The target is an aspartyl protease.

Target sequence: MGHTVVKVKVYNPSDGSKSLDLELLVDTGSTYTWIRNDRLMRLNISPIGRRKFRTIEGRIIEREIGEAVVECMGRRATTIVVFAEKNDSEVLGLHALEGLGLEVDPITRQLKEVEAILAL

Starting binder sequence: DDDDDDDVSVVIGYQPDDDDGGGRYRVRILIYYEDEDDGVIRSYRFRMVVTREDIARRFRRILRRLRRALPPRVYRRARRAFRLFLRFVLR

All structures and effects on binding described here were predicted by computer, and none was measured.

## Mutant 1: R80W

In the R80W mutant, binding was predicted to be stronger than in the starting design. R80, in the binder's second helix, had formed a salt bridge with target E67. Tryptophan instead lay against both E67 and I48, while binder Y14 lost a hydrogen bond to target R76. Burying a broad ring against isoleucine probably repaid the loss of polar contacts. This mutant became the working design.

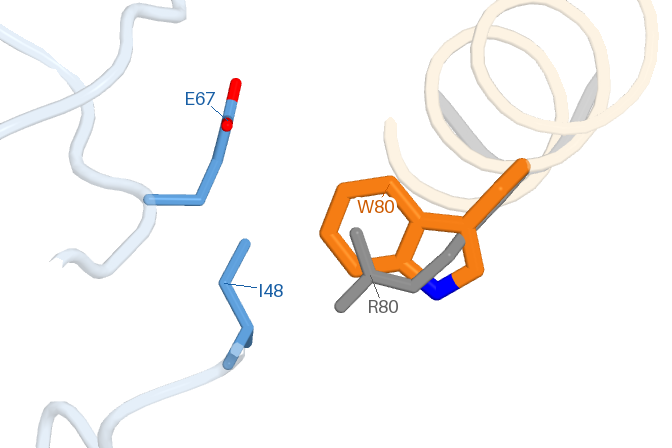
R80W beside target I48 and E67, with the old side chain gray, the new one orange and target residues blue. Dashes in these pictures mark polar contacts in a single prediction; a bond that most other predictions lack is treated as absent in the text.

## Mutant 2: R28E, F88W, V89T

The predicted consequence of R28E, F88W and V89T was greatly weakened binding, with no reliable docked structure. R28, in the second strand, had rested on target G101, near R75. In the second helix, F88 had touched target S14, and V89 had covered P13, V69 and T78. A larger ring or a polar threonine may have disturbed this packing, but no single mutation could be blamed.

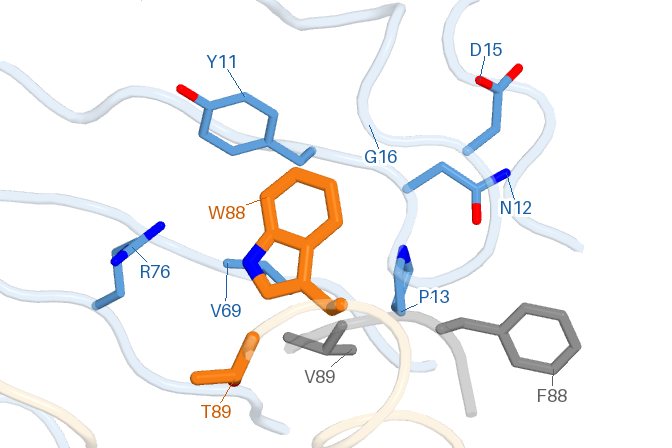
F88W and V89T near target Y11, P13, G16 and V69.

## Mutant 3: D7G

With D7G, the modelled interaction was essentially undisturbed, and the working design stayed unchanged. D7, in the N-terminal loop, had only grazed target R51, and glycine merely brushed R51 and Y32. Binder D5 and D6 lost backbone hydrogen bonds to R51, but D5 gained packing and a salt bridge there, which may have compensated.

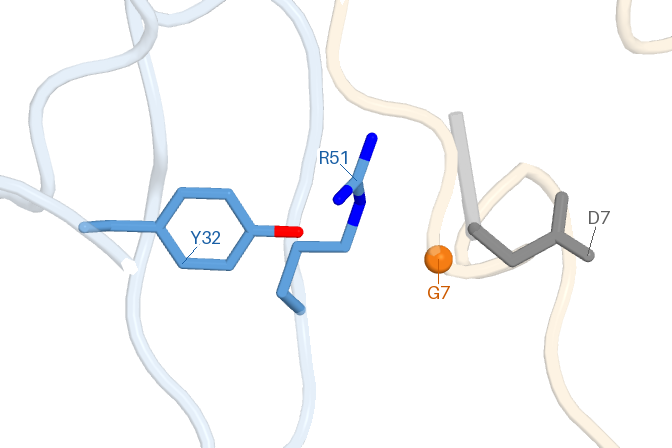
D7G near target Y32 and R51.

## Mutant 4: R28F, R77A, L84M

Swapping in R28F, R77A and L84M gave a much weaker predicted binder, whose placement on the target was uncertain. R28 had touched target G101, and L84, in the second helix, had packed against P13 and E67. R28 and helical R77 had also sat near target R75 and R51, respectively. Removing these like-charge pairs evidently did not outweigh whatever the combination disrupted.

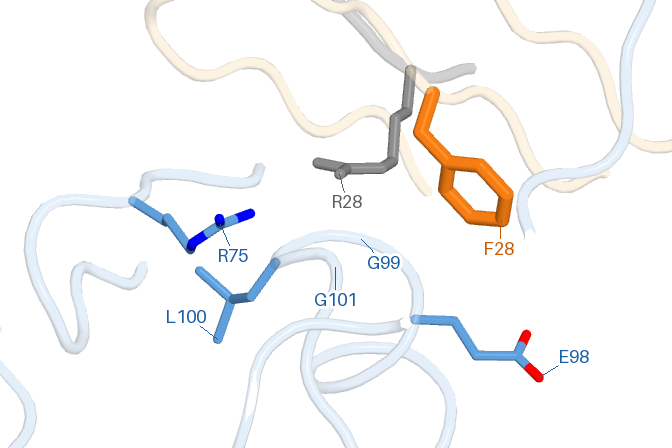
R28F near target R75, E98, G99 and G101.

## Mutant 5: L84S

After L84S, predicted binding deteriorated. Serine hydrogen-bonded to target E67 but lost leucine's packing on P13. Binder V89 also left P13 and V69, and F88 shifted from S14 to Y11. Added contacts from binder D6 to R51 and Y14 to R76 did not make up the difference. Position 84 seemed to need a side chain that could cover the proline ring, so leucine stayed.

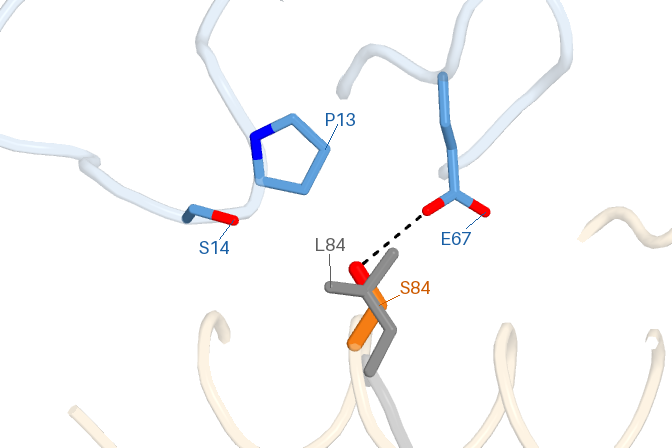
L84S beside target P13, S14 and E67.

## Mutant 6: D6Y, I12P, R47H

In the mutant carrying D6Y, I12P and R47H, computed binding was far weaker than in the working design, and no dependable complex emerged. Loop residue D6 had made a backbone hydrogen bond to target R51, while R47, in the third strand, had scarcely reached I117. I12, in the first strand, had paired backbone to backbone with target T78. Proline lacks the amide hydrogen used in strand pairing, making I12P the likeliest cause, although it was not tested alone.

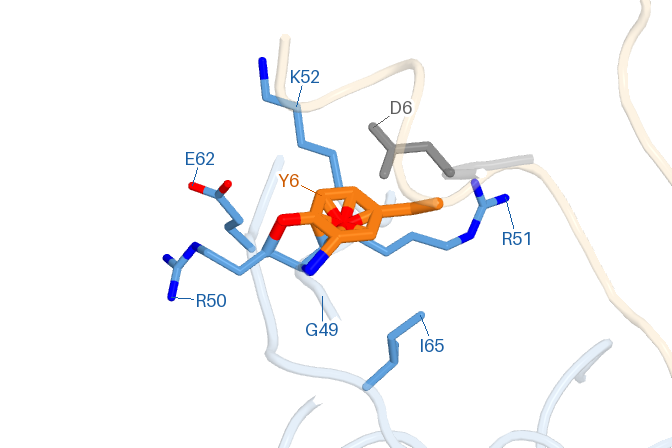
D6Y near target R50, R51, K52 and E62.

## Mutant 7: D6E, Y14W, L84R

The expected consequence of D6E, Y14W and L84R was strengthened binding. E6 kept the backbone bond to target R51 and added packing on R50 and R51, despite approaching negatively charged E62. In the first strand, W14 preserved tyrosine's backbone pairing with target R76 and spread its larger ring across V69, R76, A77 and T78. R84 still covered P13, while its charged tip formed a salt bridge with E67 and a hydrogen bond with S14.

Elsewhere, binder R28 bonded to the backbone of target G99, F85 met T78, and F88 moved from S14 to Y11, though V89 left P13. The credit could not be divided among the mutations, and all three entered the working design.

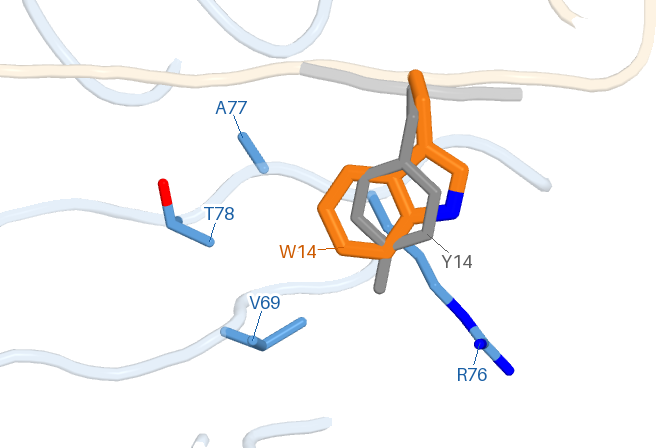
Y14W beside target V69, R76, A77 and T78.

## Mutant 8: Y32F

Y32F left the predicted interaction about as strong as before and was not retained. Binder Y32, in the second strand, had packed against target H95 and hydrogen-bonded to E98. Phenylalanine kept only the packing, suggesting that the hydroxyl contributed little.

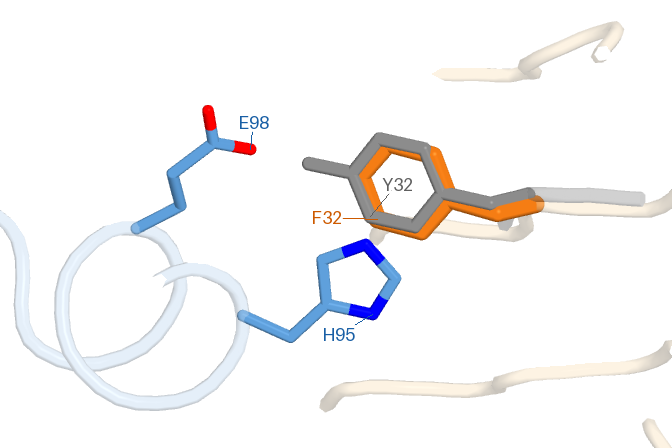
Y32F beside target H95 and E98.

## Mutant 9: D7G, Y32F, Y44L

With D7G, Y32F and Y44L swapped in, the binder was predicted to bind much like the working design, which was kept. Position 7 still only skimmed target R51, and F32 again held H95 without bonding to E98. Neither residue at position 44, in the third strand, made lasting target contact. Binder E6 lost its backbone bond to R51, while R91 gained a bond to the backbone of target S14.

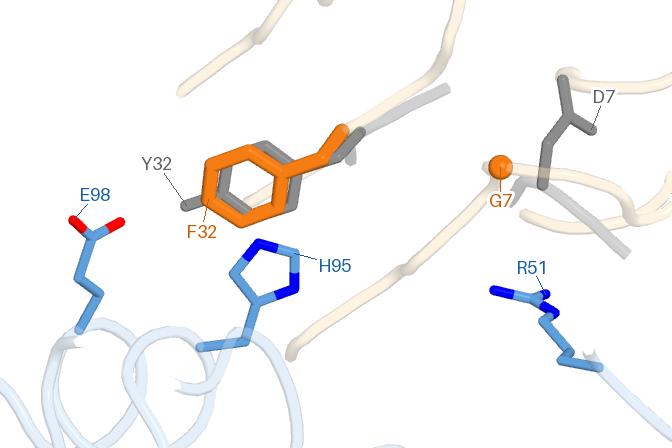
Y32F and D7G near target R51, H95 and E98.

## Mutant 10: R26W, R84Q, F88L

Modelled binding after R26W, R84Q and F88L deteriorated. R26, in the second strand, traded its salt bridge with target E113 for tryptophan packing on L118. Q84 lost arginine's hold on P13 and S14 and hardly reached E67. F88 had spanned target Y11, P13, G16 and V69, whereas leucine touched only P13, and binder F85 left T78. The helix's reduced coverage plausibly explained the decline, though the E113 loss could also have mattered.

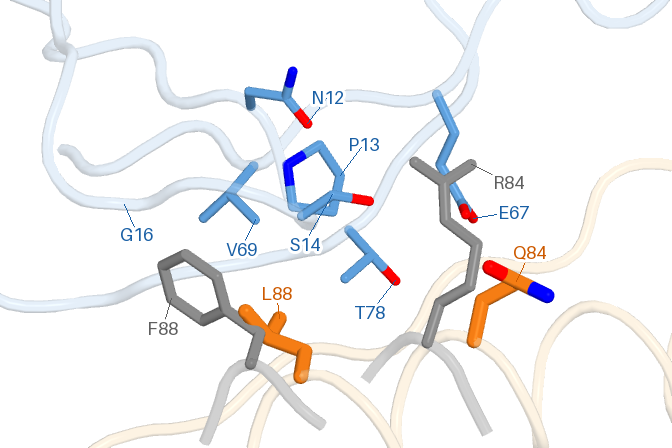
F88L and R84Q near target P13, S14, G16, E67 and V69.

## Mutant 11: D5E, Y32E, R84Q

In the D5E, Y32E and R84Q mutant, the predicted hold on the target was weaker than the working design's. Loop residue E5 kept aspartate's backbone bond to target R51. E32 packed against and hydrogen-bonded to H95 but lost the bond to E98. Q84 retained the S14 bond while giving up P13 and the E67 salt bridge. R84Q had now appeared in two weaker mutants, pointing to arginine's reach and charge without isolating them.

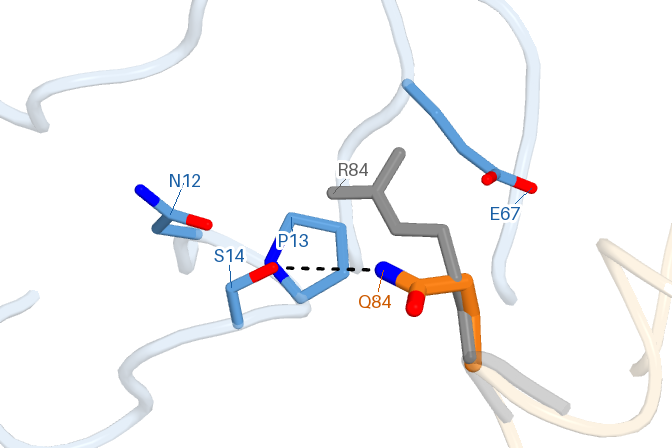
R84Q near target N12, P13, S14 and E67.

## Mutant 12: D7G

The computed consequence of D7G, this time in the updated working design, was preserved binding, and it was not adopted. Both residues made only glancing contact with target R51. Binder S9 gained packing on target Y32, while the bonds from binder E6 to R51 and R28 to G99 disappeared, apparently at little net cost.

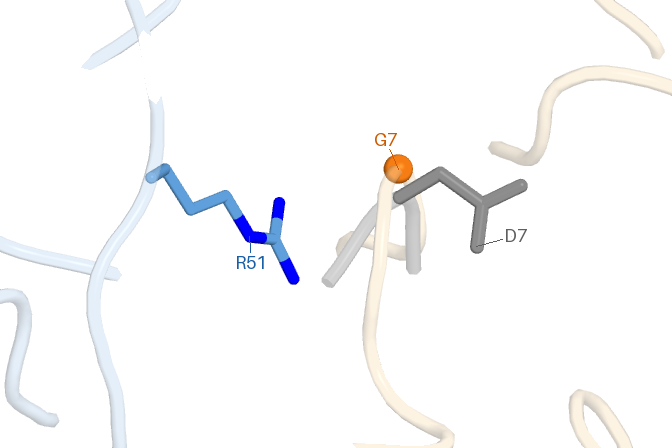
D7G near target R51.

## Mutant 13: I62V

With I62V, the modelled interaction was effectively unchanged, so isoleucine stayed. Neither residue at this site in the binder's first helix consistently touched the target, which probably explained why removing a methyl group mattered so little.

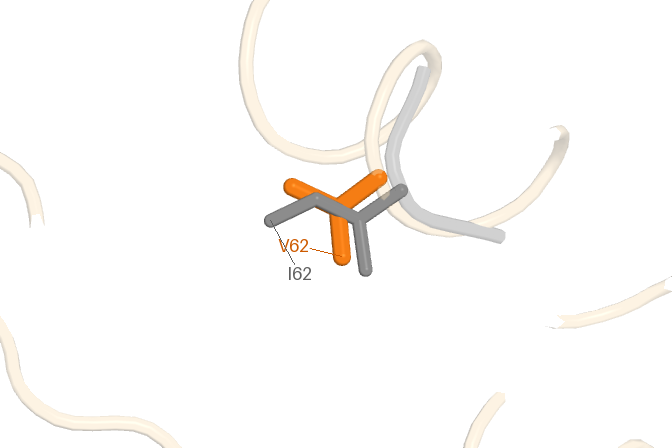
I62V, with no target residue close enough to be drawn.

## Mutant 14: M48F

Swapping in M48F left predicted binding on a par with the working design, and it was not carried forward. Neither side chain at this third-strand position engaged the target steadily. Binder R28 lost its bond to target G99, again suggesting that this bond was dispensable.

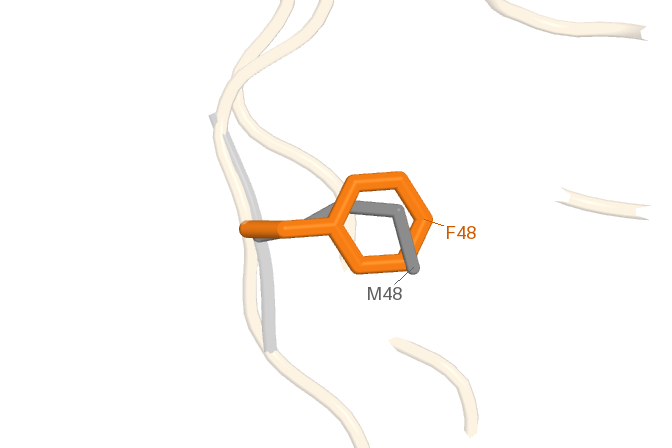
M48F, with no target residue near enough to be shown.

## Mutant 15: S9Q, G13I, Y32N

After S9Q, G13I and Y32N, predicted binding deteriorated sharply, and the binder could not be placed with confidence. S9, in the first strand, had hydrogen-bonded to target H95, on which binder Y32 had also rested. G13, in the same strand as S9, had lain just within reach of target R76, A77 and G99. Isoleucine may have crowded that space, or the other mutations may have loosened the grip on H95.

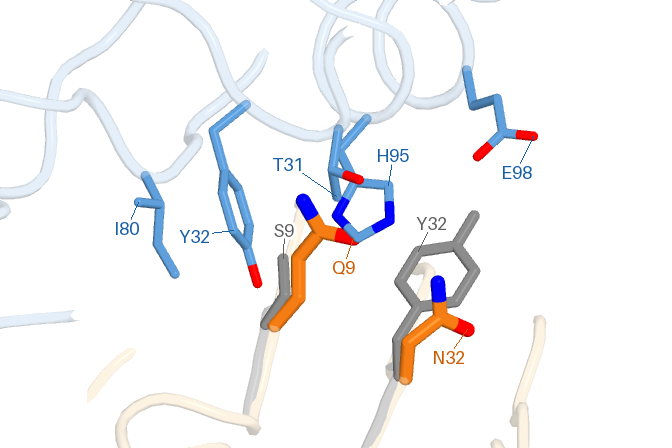
S9Q and Y32N, overlaid on the earlier design's pose, near target Y32, I80, H95 and E98.

## Mutant 16: S9G, L30M, R47S

In the mutant with S9G, L30M and R47S, binding was predicted to be far weaker than in the working design. G9 lost serine's hydrogen bond to target H95 and only brushed I80. M30, in the second strand, packed against E98 as leucine had, and position 47 stayed marginal, shifting from target A116 to I117 and L118. The contacts did not fully explain so large a drop, though glycine may also have destabilized the first strand.

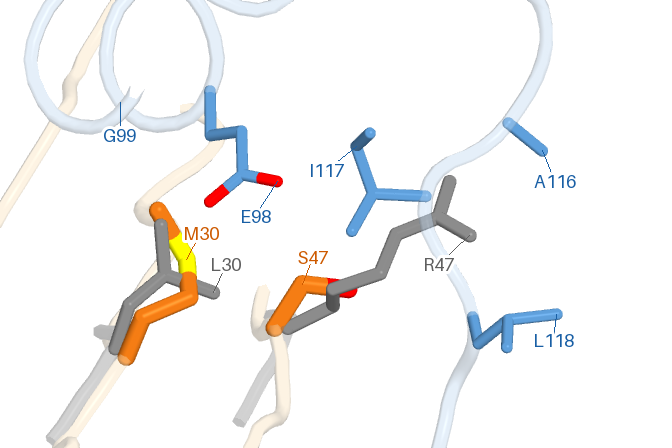
R47S and L30M near target E98, G99, A116, I117 and L118.

## What the predictions favored

The best design was mutant 7, carrying D6E, Y14W, R80W and L84R. It was predicted to bind far better than the starting design, with a confidently modelled interface.

Its sequence: DDDDDEDVSVVIGWQPDDDDGGGRYRVRILIYYEDEDDGVIRSYRFRMVVTREDIARRFRRILRRLRRALPPRVYRRARWAFRRFLRFVLR

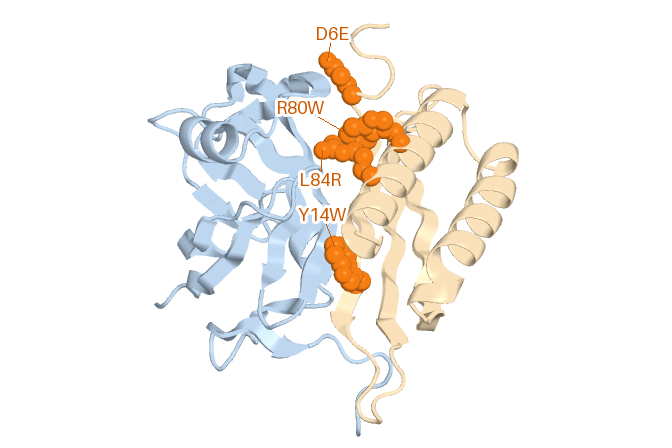
The final complex, with the target pale blue, the binder pale orange and side chains that differ from the start as orange spheres.

The predictions favored a first strand paired with target T78 and R76 through the backbones of binder positions 12 and 14, with a large aromatic at 14. Target H95 was held by binder S9, V11 and an aromatic ring at 32, where tyrosine and phenylalanine served equally. The acidic N-terminal loop met target R51.

On the second helix, they favored tryptophan at 80 against target I48, phenylalanine at 88 over the patch around P13, and a long side chain at 84 covering P13. Arginine there also reached S14 and E67. Binder positions 7, 44, 48 and 62 tolerated the substitutions tried.

Serine at 84 was disfavored on its own. Other things to avoid, on the weaker evidence of combined mutations, were proline at 12, bulk at 13, glutamine at 84, and replacement of S9, R28 or F88.